Design review: a nanobody for a helix-and-strand patch on a Pseudomonadota short chain dehydrogenase

The residue that stands out on this patch of the target is a glutamate, the only charged side chain among the patch's helix residues, with greasy and small neighbors around it. A binder that settles here has to live beside that negative charge while covering the oily surface next to it. The target is a short chain dehydrogenase from Pseudomonadota, and the sequence shown may be one domain of it. The binder is a nanobody, a single antibody domain that reaches its target mainly through three loops, CDR1, CDR2 and CDR3. Every structure here is a computer model, and every outcome is a prediction scored from such models, not a measurement.

Target sequence: MNHSFSSKVAIVTGGGSGIGKEVAARLVEAGAKVVISGRDEAKLHQAAADIDPSGAHVRYHAGDIAKPATATALVERATQDFGGVDILINNAGVFRGGFKPKCNGG

Starting nanobody: QVQLQESGGGLVQPGGSLRLSCAASGDVGSIIMVGWYRQSPGKQRELVATILKSGTTNHVYSVKGRFTISRENAKNAWYLQMNSLKPEDTGVYYCHAITEGLVESWGQGTQVTVSS

Residues are numbered sequentially along each chain as shown. The glutamate is E76 of the target. Its helix also offers P68, A71, T72, L74, V75 and T79. Beside the helix lie the strand residues T13, I87, L88, N90 and N104, and loop residues including I65, G83, G84, V85 and D86. The starting nanobody is the first baseline, and the modelling finds no placement for it that can be trusted, so it has no old contacts to reason from.

The first candidate carries two changes in CDR3, I98V and L102Y, and it comes out behind in the prediction. I98V trims a greasy side chain slightly, while L102Y swaps a greasy one for a larger aromatic ring with a polar end. Neither the baseline nor the candidate has a reliable placement, so contacts cannot explain the result, and the two changes cannot be told apart. The baseline stays as it was.

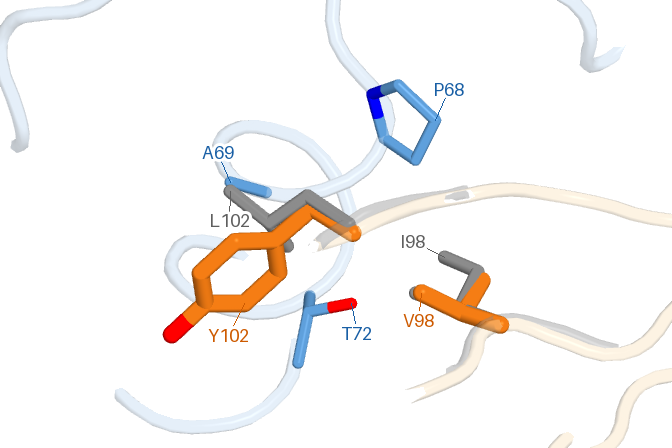
Close-up of I98V and L102Y, the old binder laid onto the new pose, with old side chains gray, new ones orange and target residues P68, A69 and T72 blue. Each close-up shows one of several predicted models, with close polar atoms joined by dashes; a bond that most other predictions lack is treated as absent in the text.

The next candidate makes one change in CDR2, L52F, and is predicted to impair binding. Leucine and phenylalanine are both greasy, but phenylalanine is larger and flat. Again there is no dependable placement before or after, so the cause stays open. L52 remains in the baseline.

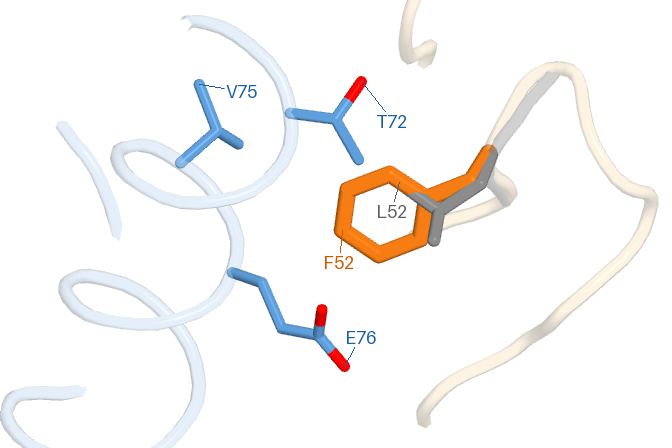
Close-up of L52F, the old binder laid onto the new pose, with target residues T72, V75 and E76.

A candidate with N58G in CDR2 and I98L in CDR3 comes out behind in the prediction. N58G removes a polar side chain entirely, and I98L only redistributes the same greasy bulk. No trusted contacts exist on either side of the comparison, and nothing separates the two changes. The baseline is unchanged.

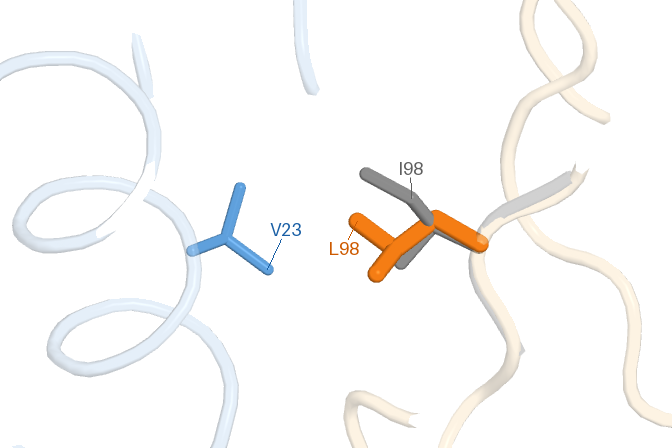
Close-up of I98L, the old binder laid onto the new pose, with target residue V23.

In CDR1, I32Y is tried alone, and it too is predicted to impair binding. The change replaces a compact greasy side chain with a bulkier aromatic one that carries a hydroxyl. Without a settled interface, the model offers no contact to blame. I32 is kept.

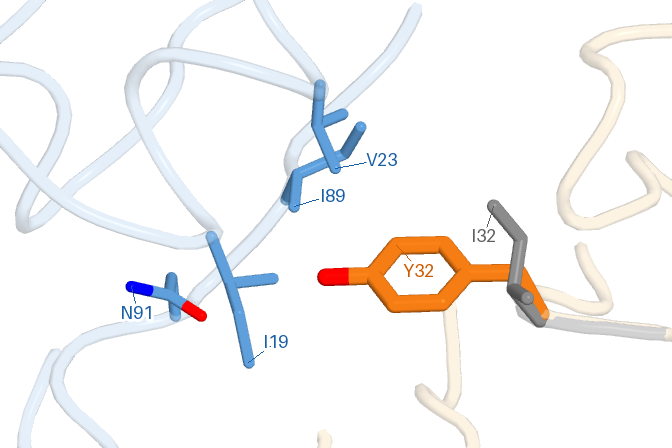
Close-up of I32Y, the old binder laid onto the new pose, with target residues I19, V23, I89 and N91.

N58D and L102N come together in another candidate, which comes out behind in the prediction. The first change puts a negative charge in CDR2, and the second turns a greasy CDR3 residue polar. The placement remains unsettled, so the result cannot be traced to either one. The starting nanobody is still the baseline.

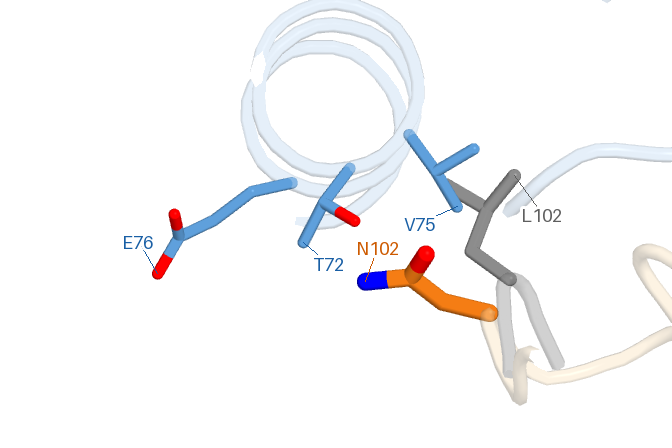
Close-up of L102N, the old binder laid onto the new pose, with target residues T72, V75 and E76.

The candidate with L52I in CDR2 and E104L in CDR3 is predicted to improve binding. It also has a modelled interface that can be read. I52 rests against the target's E76 and T79, and L104 sits against L88. A likely reason is that position 104 now offers a greasy side chain to a greasy target residue in place of a charge, though the pair was not split and L52I may contribute. Both changes are carried forward into a new baseline.

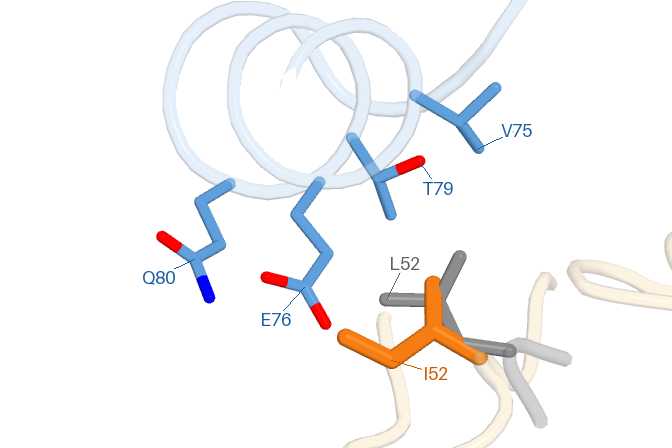
Close-up of L52I, with target residues V75, E76, T79 and Q80.

T50L, a single change in CDR2, comes out far behind in the prediction. In the baseline, T50 makes only light contact with the target's T79, G83 and G84. With leucine there, the model no longer holds a reliable placement. The extra greasy bulk probably suits this spot poorly. T50 stays.

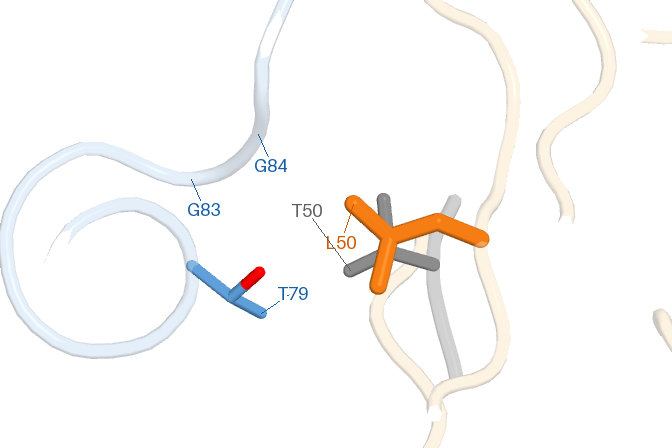
Close-up of T50L, with target residues T79, G83 and G84.

E100V, in CDR3, is predicted to leave binding about where it was. E100 lies against the target's P68, and V100 does the same. The negative charge therefore seems to matter little here, since an uncharged side chain keeps the contact. With no gain predicted, E100 stays in the baseline.

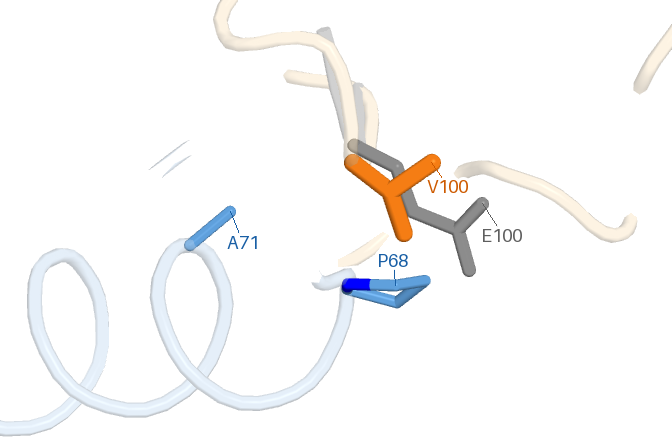
Close-up of E100V, with target residues P68 and A71.

A candidate combining T50Y in CDR2 with L102I in CDR3 comes out far behind in the prediction. T50 has its light contacts with T79, G83 and G84, while L102 is nestled against I65, A71 and L88 of the target. Both sets of contacts are lost along with a dependable placement. Tyrosine, like the leucine tried before it, is much larger than threonine, which may be part of the trouble, but L102I could also be at fault. The baseline does not move.

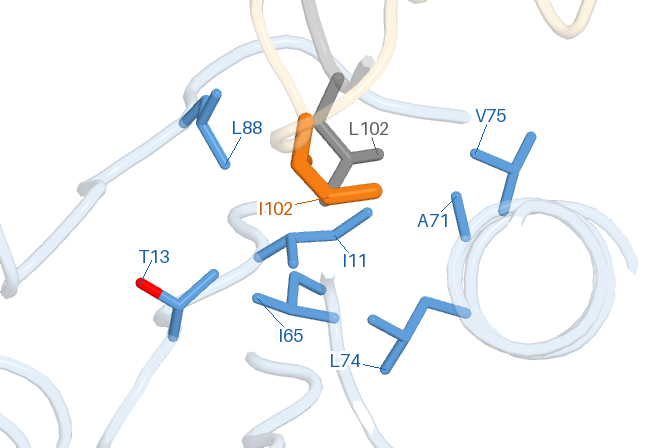
Close-up of L102I, with target residues I11, T13, I65, A71, L74, V75 and L88.

I52H and E100Y are made together, and the candidate is predicted to impair binding. I52 had been touching E76 and T79, and E100 had been touching P68. Neither contact survives in a trustworthy model. Histidine is more polar than isoleucine and tyrosine is bulkier than glutamate, but the pair does not show which matters. I52 and E100 are kept.

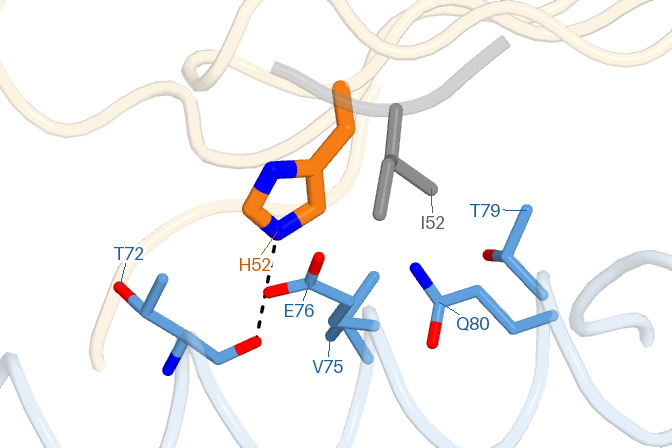
Close-up of I52H, with target residues T72, V75, E76, T79 and Q80.

The candidate with I52F in CDR2 and G101A in CDR3 comes out ahead in the prediction. F52 now lies against V75 and E76, giving up T79 but reaching the greasy valine. A101 brushes N90, where G101 had no steady contact. Nearby, the backbone of L102 gains a hydrogen bond to N90, and L104 extends to V85 and D86. There are losses as well: the binder's Y37 lets go of D86, and the R45 backbone loses its hydrogen bond to K8. The broader aromatic surface at 52 may help, but G101A arrives with it and the credit cannot be divided. Both changes join the baseline.

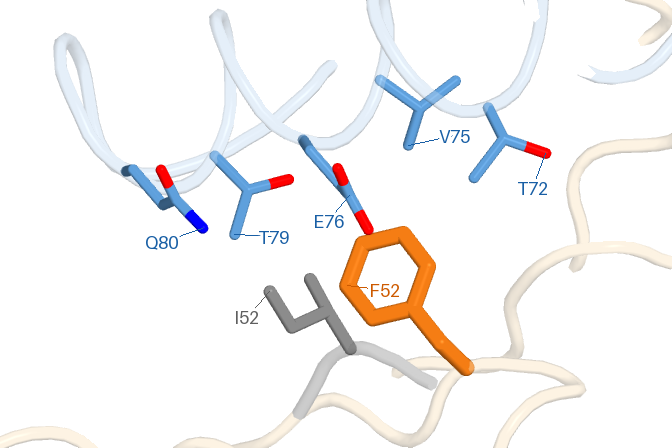
Close-up of I52F, with target residues T72, V75, E76, T79 and Q80.

L102M, alone in CDR3, is predicted to impair binding. L102 sits against I65, A71 and L88, and its backbone bonds to N90. M102 keeps the backbone bond, A71 and L88, loses I65, and picks up I11 and V75. The contacts do not clearly account for the poorer result, because methionine is also greasy and finds new partners. L102 stays.

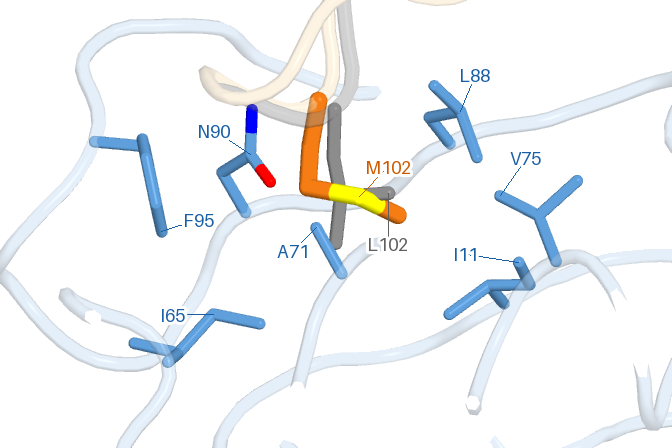
Close-up of L102M, with target residues I11, I65, A71, V75, L88, N90 and F95.

M33Q, a single change in CDR1, comes out far ahead in the prediction. M33 lies against the target's V75. Q33 keeps that contact and adds a hydrogen bond to T79. The likely gain is a polar partner for the threonine at no cost to the valine contact. Q33 enters the baseline.

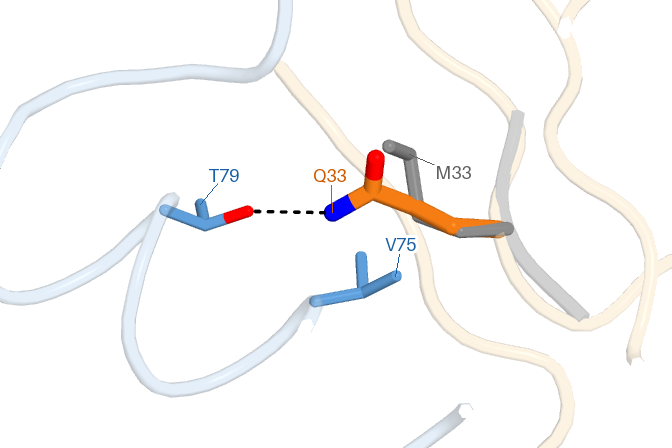
Close-up of M33Q, with target residues V75 and T79.

L102A returns to CDR3 as a lone change, and it comes out far behind in the prediction. The baseline's L102 fills in against I65, A71 and L88, with its backbone bonded to N90. Once it is cut to alanine, no reliable placement remains. The small side chain probably leaves too little greasy surface for this pocket of neighbors. L102 is retained.

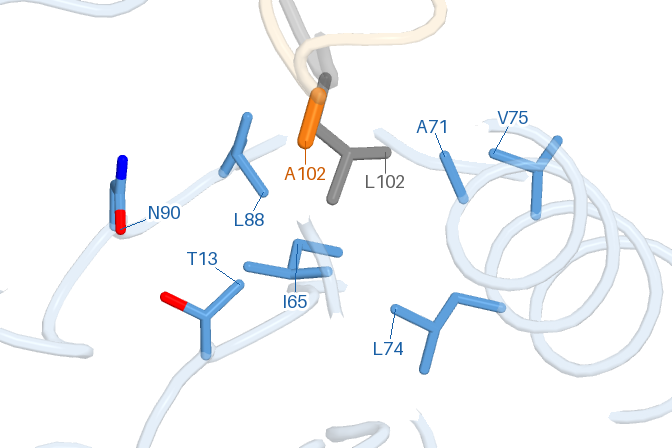
Close-up of L102A, with target residues T13, I65, A71, L74, V75, L88 and N90.

F52D in CDR2 and H96M in CDR3 share a candidate that is predicted to impair binding severely. F52 had covered V75 and E76, and the H96 side chain had held a hydrogen bond to the backbone of V85. Both interactions disappear with the settled placement. Replacing an aromatic side chain with a charged one plausibly costs the contact with V75, though H96M may be just as responsible. F52 and H96 stay.

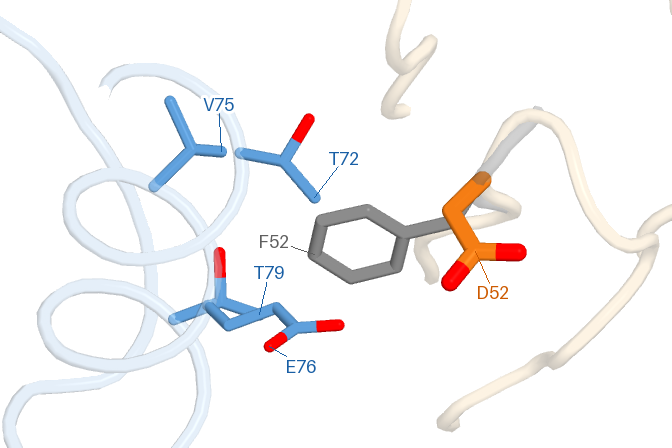
Close-up of F52D, the variant laid onto the earlier design's pose, with target residues T72, V75, E76 and T79.

With I98T and L102D, both in CDR3, the candidate comes out far behind in the prediction. I98 rests on V75 and V85, and L102 on I65, A71 and L88. Threonine is more polar than isoleucine and aspartate brings a charge, so both changes likely clash with greasy surroundings. The model loses its dependable placement, and the pair cannot be separated. The baseline holds.

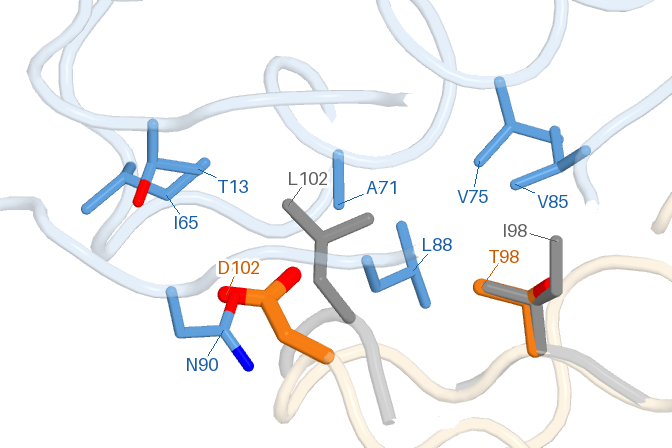
Close-up of I98T and L102D, the variant laid onto the earlier design's pose, with target residues T13, I65, A71, V75, V85, L88 and N90.

I98W tests the same CDR3 position alone, and it is predicted to impair binding by a wide margin. I98 fits against V75 and V85, and with tryptophan the trusted placement is gone. Tryptophan is greasy too, so its much greater size is the likelier problem. I98 remains.

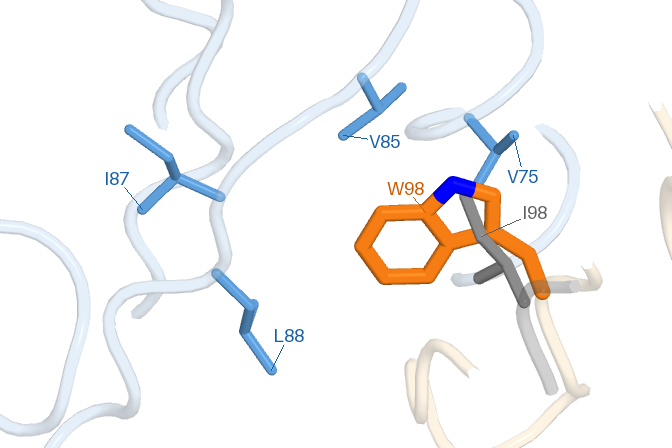
Close-up of I98W, with target residues V75, V85, I87 and L88.

A candidate pairing F52R in CDR2 with I98M in CDR3 comes out far behind in the prediction. The contacts of F52 with V75 and E76, and of I98 with V75 and V85, are no longer reliably modelled. Arginine's positive charge might have been expected to suit E76, but any such attraction does not rescue this pair. I98M muddies the reading, and both original residues stay.

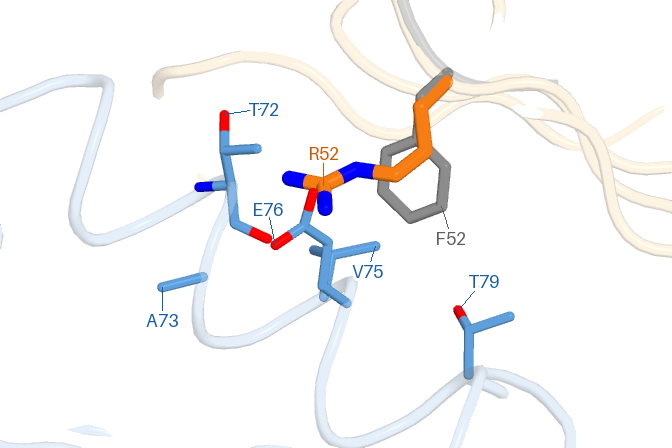
Close-up of F52R, the variant laid onto the earlier design's pose, with target residues T72, A73, V75, E76 and T79.

L104M, in CDR3, is predicted to make little difference to binding. L104 touches V85, D86 and L88, while M104 touches D86, I87 and L88. One flexible greasy side chain stands in for another, which probably explains the near tie. L104 is kept.

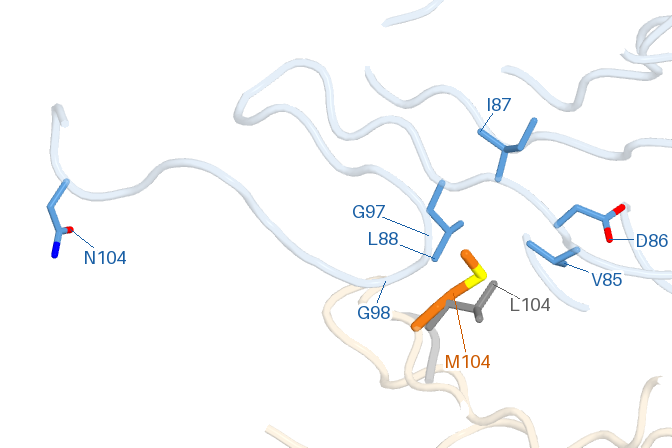
Close-up of L104M, with target residues V85, D86, I87, L88, G97, G98 and N104.

The best design overall is therefore the baseline that took in M33Q. It differs from the starting nanobody by M33Q, L52F, G101A and E104L, is predicted to bind far better than that start, and has an interface the model places with confidence.

Best design: QVQLQESGGGLVQPGGSLRLSCAASGDVGSIIQVGWYRQSPGKQRELVATIFKSGTTNHVYSVKGRFTISRENAKNAWYLQMNSLKPEDTGVYYCHAITEALVLSWGQGTQVTVSS

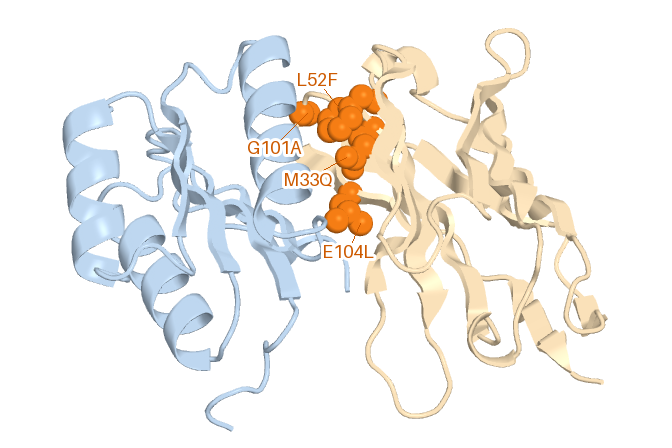
The whole final complex, with the target pale blue, the binder pale orange and the side chains that differ from the start shown as orange spheres.

What this target wants, as far as the predictions favor anything, is a greasy core with a few well-placed polar contacts. Leucine at 102 is the clearest anchor, set against I65, A71 and L88: alanine and methionine each fall behind alone, and every other replacement falls behind in company with a second change. Position 98 favors isoleucine against V75 and V85. Tryptophan alone is predicted to be much worse, while the verdicts on valine, leucine, threonine and methionine are blurred by partner changes.

Position 52 favors a greasy side chain beside V75 and E76. Phenylalanine serves in the best design, yet the same residue falls behind when placed alone in the start, so its value appears to depend on its surroundings. Histidine, aspartate and arginine all fail there, each with a partner. At 33, glutamine is the best-supported polar choice, since it touches V75 and bonds to T79. At 104, leucine or methionine serves about equally well, and the gain on replacing glutamate came alongside L52I. Position 100 tolerates losing its charge to valine.

The predictions also favor keeping threonine at 50, where leucine alone is much worse, and histidine at 96, whose side chain bonds to the V85 backbone, though its one replacement was paired with F52D. The framework contributes too: Y37 also bonds to the V85 backbone, Q44 bonds to S6 and S7, and L47 rests on G83. None of these three was varied, so their importance is untested. The main things to avoid are extra bulk at 50 and 98, a shortened side chain at 102, and, more tentatively, charge at 52 or 102.